# A minibinder for a bacterial OB-fold protein

The target is a bacterial OB-fold domain-containing protein, possibly one domain of a longer chain. Its binding site combines a hydrophobic helix with an acidic patch of loops and strands that also presents a phenylalanine.

Target sequence: MNRISPTLAASMLVTGLTTFASAATAQYIGPSSSATYKSIDEVTKNPVEDMPVVLEGYLIRKVGKEKYIFSDGKKEIRVEIDQKHFPATAISEKTRVQIRGEVEKDFMESPEIDVDQLVVMN

Starting design, a helical minibinder of 88 residues: MTLLELLELASRLGVLNFYEKMKQKGISNEAAYEFMKRQAGEEAGQAYLLVAEIVRERGLENAPPEERKRRLREVRAEARREAAEAAQ

Predicted structure:
Amino acid sequence: MNRISPTLAASMLVTGLTTFASAATAQYIGPSSSATYKSIDEVTKNPVEDMPVVLEGYLIRKVGKEKYIFSDGKKEIRVEIDQKHFPATAISEKTRVQIRGEVEKDFMESPEIDVDQLVVMN
Amino acid sequence: MTLLELLELASRLGVLNFYEKMKQKGISNEAAYEFMKRQAGEEAGQAYLLVAEIVRERGLENAPPEERKRRLREVRAEARREAAEAAQ
Repeated sequence: MNRISPTLAASMLVTGLTTFASAATAQYIGPSSSATYKSIDEVTKNPVEDMPVVLEGYLIRKVGKEKYIFSDGKKEIRVEIDQKHFPATAISEKTRVQIRGEVEKDFMESPEIDVDQLVVMN
Repeated sequence: MTLLELLELASRLGVLNFYEKMKQKGISNEAAYEFMKRQAGEEAGQAYLLVAEIVRERGLENAPPEERKRRLREVRAEARREAAEAAQ
């Protein structure tokens, strides 16, 4: 006998998933569906795993192998940036940058940003 | 809770990332469920079971983690569309 028998709920959920998988061919990519966070405050208020983020600000401190604290002037958030995304130009805490990436949300942890593009701004 | 509500809860709690970490450590879905339930309540445990069941149902247990993430995103988007249509 299995005391972890939420199978009834799982069965119902599975049936719902199966019903609509084939109907979801979306051609429309208009202005409503691709939310992108534009501020640290938006990320921290409602972190959603894998949601795109575009921010401007500063990498104010390195705090690990590939981890930095990023500031937009109002709030700070930890970001992860693979070395391969750094430009040849040196970046300091005074260099204004744009970062693009996605929200990384781990269970019972504050959100971070997984950066996949780093560009120096003028 | 509805399917959409559980999928949204899974995203807010980082359930998929937790699933991936437990899988990498060889920890069973049962043990991972119990830990999540103990830490964040029955609904969190149900969200974990939903993610694990989607992975199993879609044959993604041996897929790369990025494919599991992409497929869960698609499932969530479908659930959002269904909920929006039902409200019309």

All structures and binding outcomes here come from prediction rather than measurement.

At the start, binder F18, F35, M36, Q39 and A40 surround target F107. Binder N17, K21, K69 and R73 engage the acidic patch, while binder L3 and L50 meet the target helix at L17 and L13, respectively. Each variant is built on the running best and compared with it.

## R58Y

R58Y, in binder helix 4, scores level with the starting design and is not kept. The arginine only grazes target L17, and the tyrosine finds no lasting contact as the binder repositions. Little seems to be lost or gained.

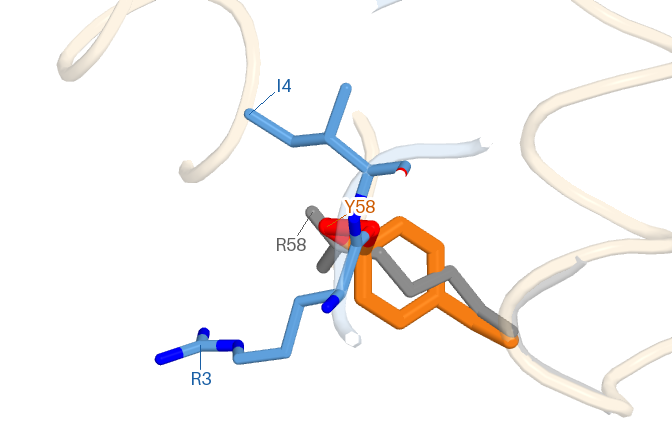
R58Y near target R3 and I4, with the old binder laid onto the new pose, the old side chain gray, the new one orange and target residues blue. Only one of the repeated predictions is pictured each time, with dashes for its possible hydrogen bonds; the text follows the consensus of the predictions, so the two can differ.

## S11P

With S11P, in helix 1, the modelled interface improves greatly, and this variant becomes the running best. Serine merely brushes target P47, V48, E49 and K105. Proline rests against V48 and E49 and forms a backbone-to-backbone hydrogen bond with E49. The binder resettles, and its N17 loses a hydrogen bond to target E104.

Proline has no amide hydrogen, so its carbonyl must be the acceptor in the new bond. Its ring plausibly supplies a compact nonpolar surface while restraining the backbone in a shape that fits the target loop.

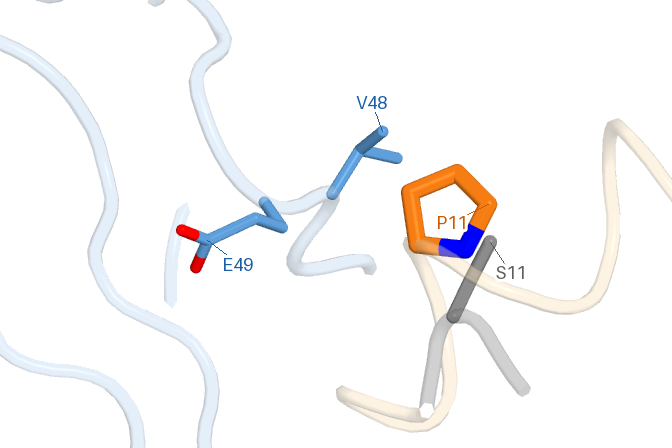
S11P beside target V48 and E49.

## N17F/A83Q

N17F/A83Q scores far below the running best. In helix 2, binder N17 hydrogen-bonds to target E49, D106 and the backbone of K105. Phenylalanine lies against target E104 and D106 but offers these carboxylates no donor. Binder R12 gains contact with target V48, binder K69 loses its salt bridge to target E49, and binder E66 approaches the like-charged target D114.

Position 83, in helix 5, has no stable contact in either form. The lost hydrogen bonds are therefore the likelier cause, although the substitutions are not tested separately.

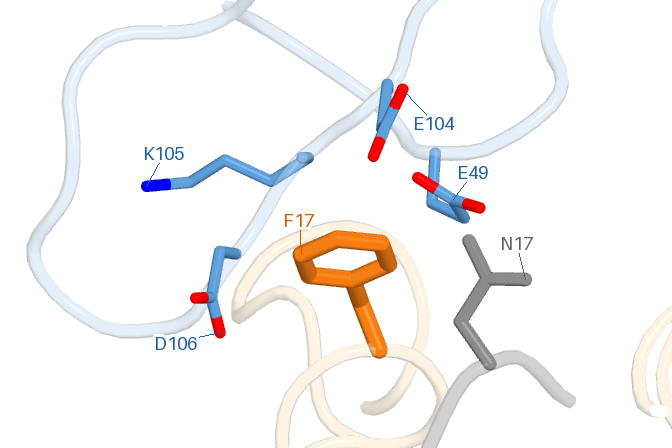
N17F among target E49, E104, K105 and D106.

## Y19W/V55F

Y19W/V55F is predicted to strengthen binding, and both substitutions join S11P in the running best. Neither position, in helices 2 and 4 respectively, holds a target contact before or after. The binder adjusts its placement, with its N17 now nestling against target D106 and its K69 giving up the salt bridge to target E49.

Direct contacts do not explain the gain. The larger aromatics may alter packing within the binder, but neither can be credited alone.

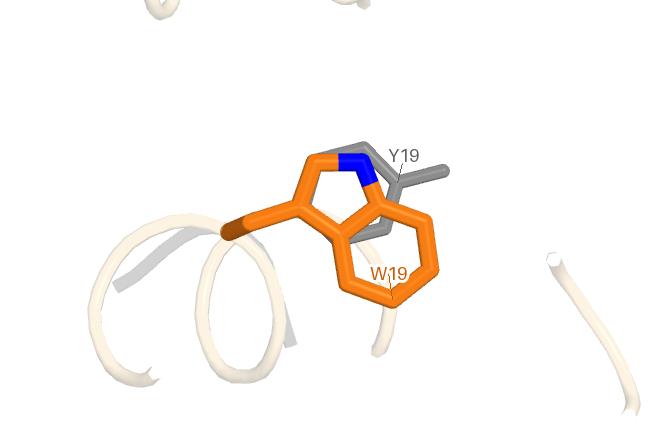
Y19W, with no target residue near enough to be drawn.

## E82L

E82L, in helix 5, leaves predicted binding essentially unchanged and is set aside. Glutamate skims target L17, whereas leucine has no persistent partner in the repositioned binder. Being near the hydrophobic helix is evidently not enough to make a leucine useful.

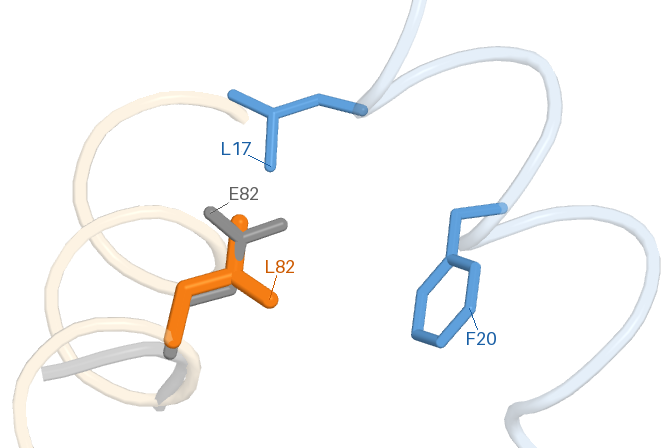
E82L near target L17 and F20, with the old binder laid onto the new pose.

## L3R

L3R, in helix 1, scores on a par with the running best, which keeps its leucine. That side chain leans on target L13 and L17; with arginine, the contacts disappear and the binder moves. This hydrophobic contact appears dispensable.

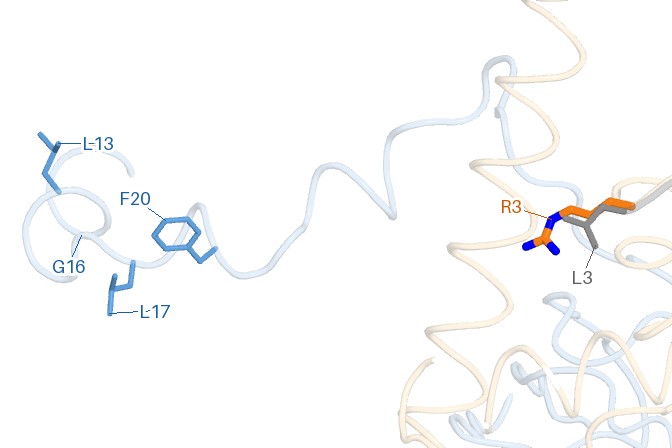
Binder L3R near target L13, G16, L17 and F20.

## P11T

With P11T, the modelled interface deteriorates sharply. Threonine preserves the backbone hydrogen bond to target E49, but loses proline's close fit against target V48 and E49, and the binder changes position. This single substitution suggests that the hydrogen bond is insufficient without the ring's shape or rigidity.

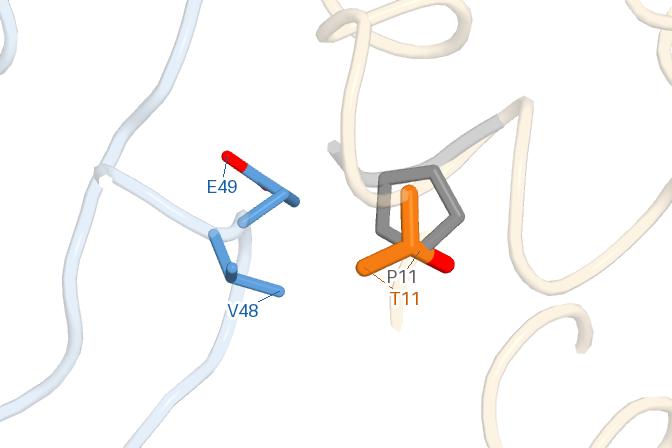
P11T beside target V48 and E49, with the old binder superposed on the new pose.

## P11S/W19Y

P11S/W19Y restores two starting residues and is predicted to weaken binding greatly. Serine retains the backbone bond to target E49 without proline's packing, while binder position 19 still has no steady partner. In the altered arrangement, a new salt bridge from binder R76 to target D50 fails to compensate. The result echoes P11T, though removing the tryptophan may contribute.

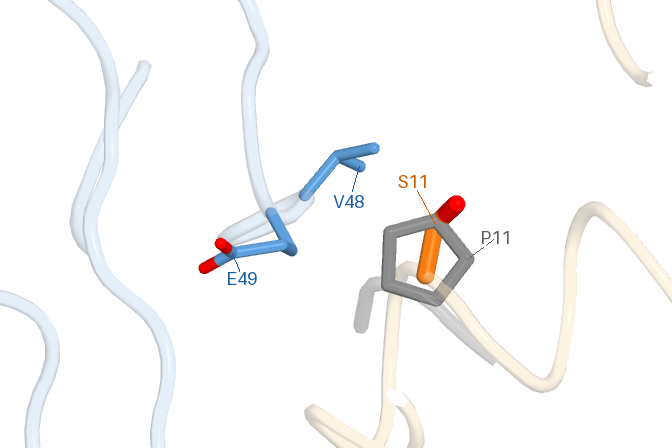
P11S beside target V48 and E49, with the old binder laid onto the new pose.

## P11N/E42D

P11N/E42D scores far below the running best. Asparagine keeps the backbone bond and packing with target E49 and adds a hydrogen bond to its backbone, but lets go of target V48. Binder position 42, in helix 4, makes no lasting contact either way.

Elsewhere, binder L13 settles against target F107, and binder R73 and R76 gain packing and a salt bridge, respectively, at target D50. Losing proline probably outweighs these additions, although an effect of E42D cannot be excluded.

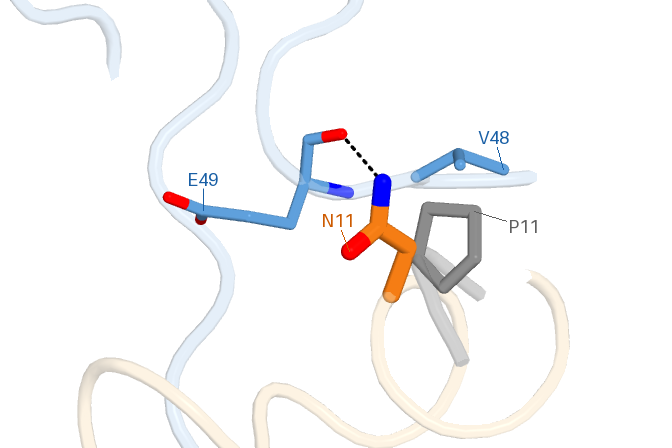
P11N beside target V48 and E49.

## Q46M

Q46M, in helix 4, makes no appreciable difference to predicted binding and is not carried forward. Glutamine has no stable target contact, and methionine just reaches target L13 as the binder resettles. The nonpolar pairing is reasonable but probably too glancing to matter.

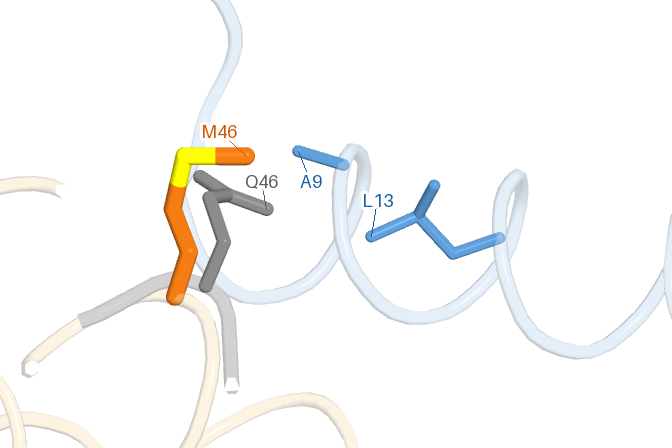
Q46M near target A9 and L13.

## T2W

T2W, in the binder's N-terminal loop, is predicted to weaken binding. Neither threonine nor tryptophan engages the target consistently. The binder sits differently, but the contacts leave the loss unexplained.

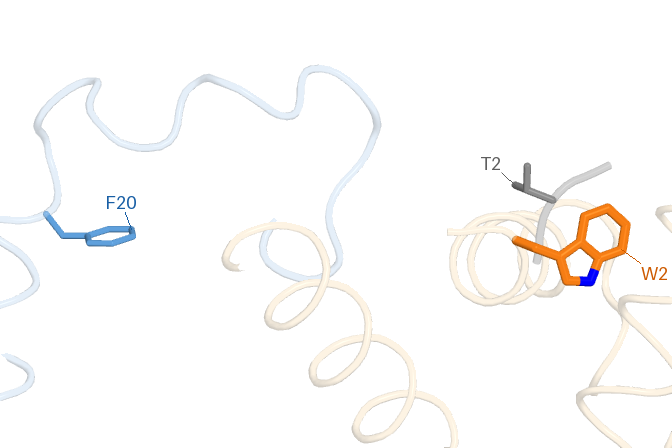
T2W near target F20.

## L13R

The modelled interface deteriorates with L13R, in binder helix 1. Leucine lightly touches the target loop from K105 to M108, whereas arginine brushes only F107. The binder moves, and its K69 regains the salt bridge to target E49 and meets target D50. Leucine may help support the binder's structure beside the F107 pocket, a role that a charged side chain would fill poorly.

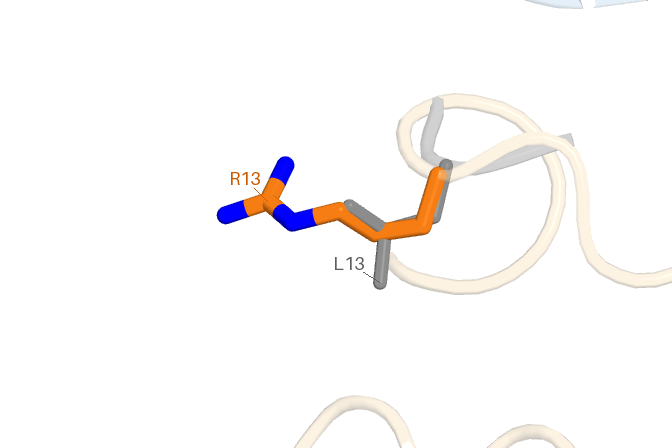
Binder L13R, with the old binder laid onto the new pose and no target residue near enough to be drawn.

## R56E/K69L

R56E/K69L scores below the running best. Binder K69, in helix 5, has only marginal contact with target E49, D50 and D114; leucine lies against D50 in a changed docking position. Binder position 56, in helix 4, lacks a steady contact before and after. Both substitutions make the binder more negative, which may be unfavorable at an acidic site, but their effects cannot be separated.

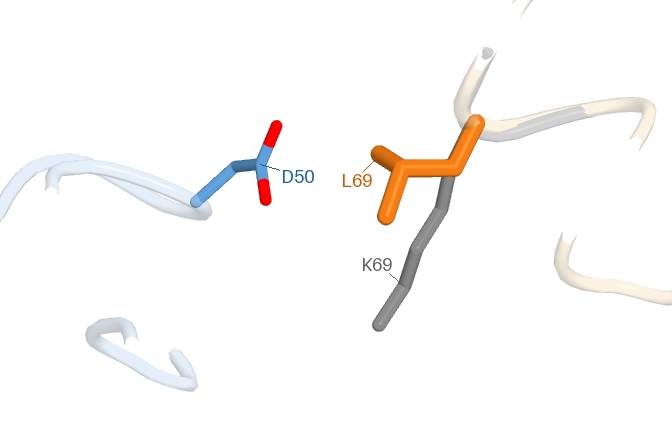
K69L beside target D50, with the old binder superposed on the new pose.

## P11D/L49I

P11D/L49I is predicted to weaken binding severely. Aspartate stays against target V48 but loses both the packing and the backbone bond with target E49, whose charge may repel it. In helix 4, binder position 49 trades target P6 for I4. The binder's movement also brings its L16 against target E49 and its K69 against target D50. The loss fits the other proline replacements, though L49I may share responsibility.

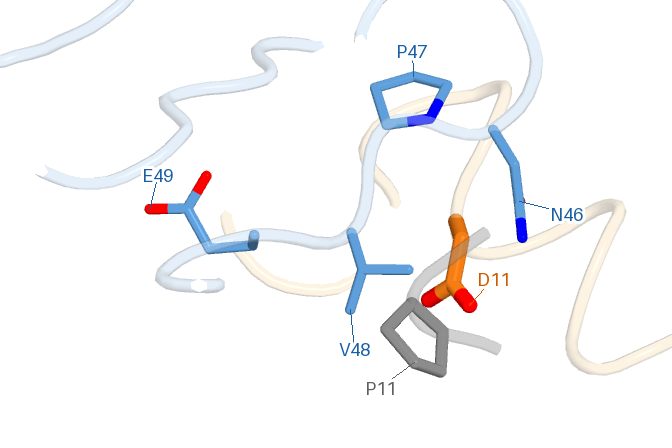
P11D beside target N46, P47, V48 and E49.

## I54K

I54K, in helix 4, scores below the running best. Neither residue maintains a target contact, so the interface offers no direct explanation. A charge in place of a hydrophobic side chain may disturb the helical bundle, which could account for the binder's altered placement.

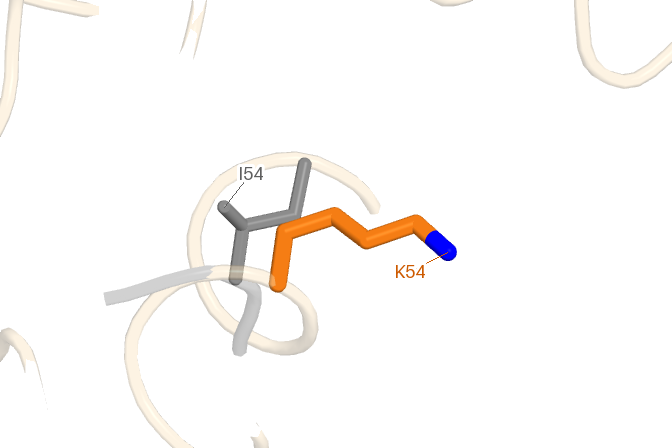
I54K, with no target residue near enough to be drawn.

## F18Y/A40L

With F18Y/A40L, the modelled interface deteriorates greatly. Both positions, in helices 2 and 3, touch target F107 before and after, but the binder is displaced. Tyrosine adds a hydroxyl and leucine adds bulk to a largely nonpolar pocket. Either change, or both, could spoil the fit around the target's ring.

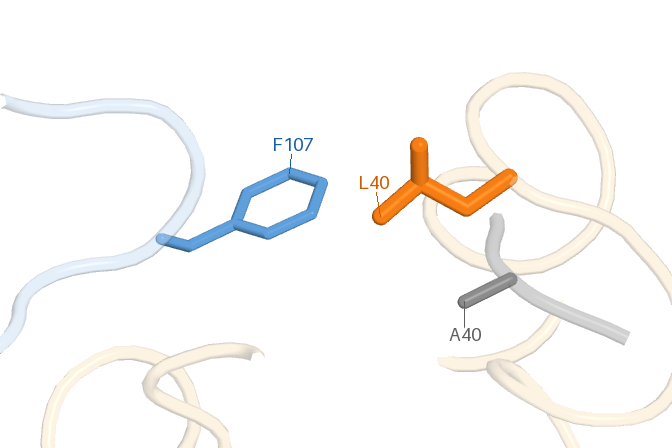
A40L beside target F107.

## The best design: S11P/Y19W/V55F

Final sequence: MTLLELLELAPRLGVLNFWEKMKQKGISNEAAYEFMKRQAGEEAGQAYLLVAEIFRERGLENAPPEERKRRLREVRAEARREAAEAAQ

This design scores far above the start, and its interface is predicted with confidence.

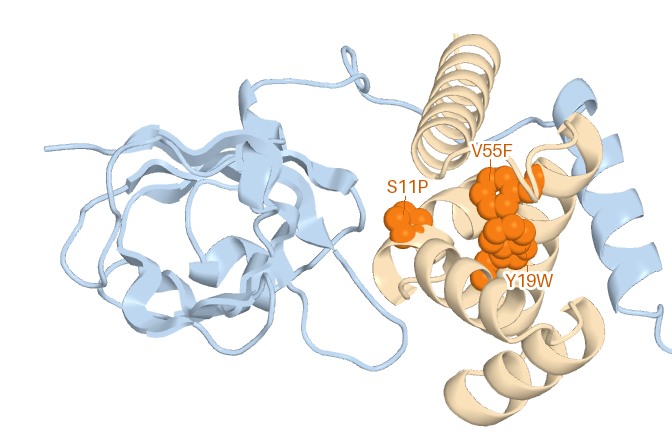
The final complex, with the target pale blue, the binder pale orange and the side chains changed by S11P/Y19W/V55F as orange spheres.

## What this target wants from a binder

The predictions most clearly favor proline at binder position 11, fitted against target V48 and E49 with a backbone hydrogen bond to E49. Variants carrying serine, threonine, asparagine or aspartate there all fare much worse, even when that bond survives.

For the acidic patch, they favor a polar donor such as N17, supported by a salt bridge from binder R73 to target D50. For target F107, they favor the mostly nonpolar pocket of binder F18, F35, M36, Q39 and a small A40. Binder W19 and F55 help as a pair, apparently indirectly. The evidence at positions 17, 18 and 40 likewise comes from paired substitutions.

Binder L3, L49, L50, E53 and V75 cover the target helix, although the L3 contact can be lost at little predicted cost.

The changes to avoid are replacing P11, placing an aromatic at binder position 17, adding bulk and polarity to the pocket, stripping positive charge from positions 56 and 69 together, introducing a positive charge at binder L13 or I54, and putting tryptophan at binder position 2.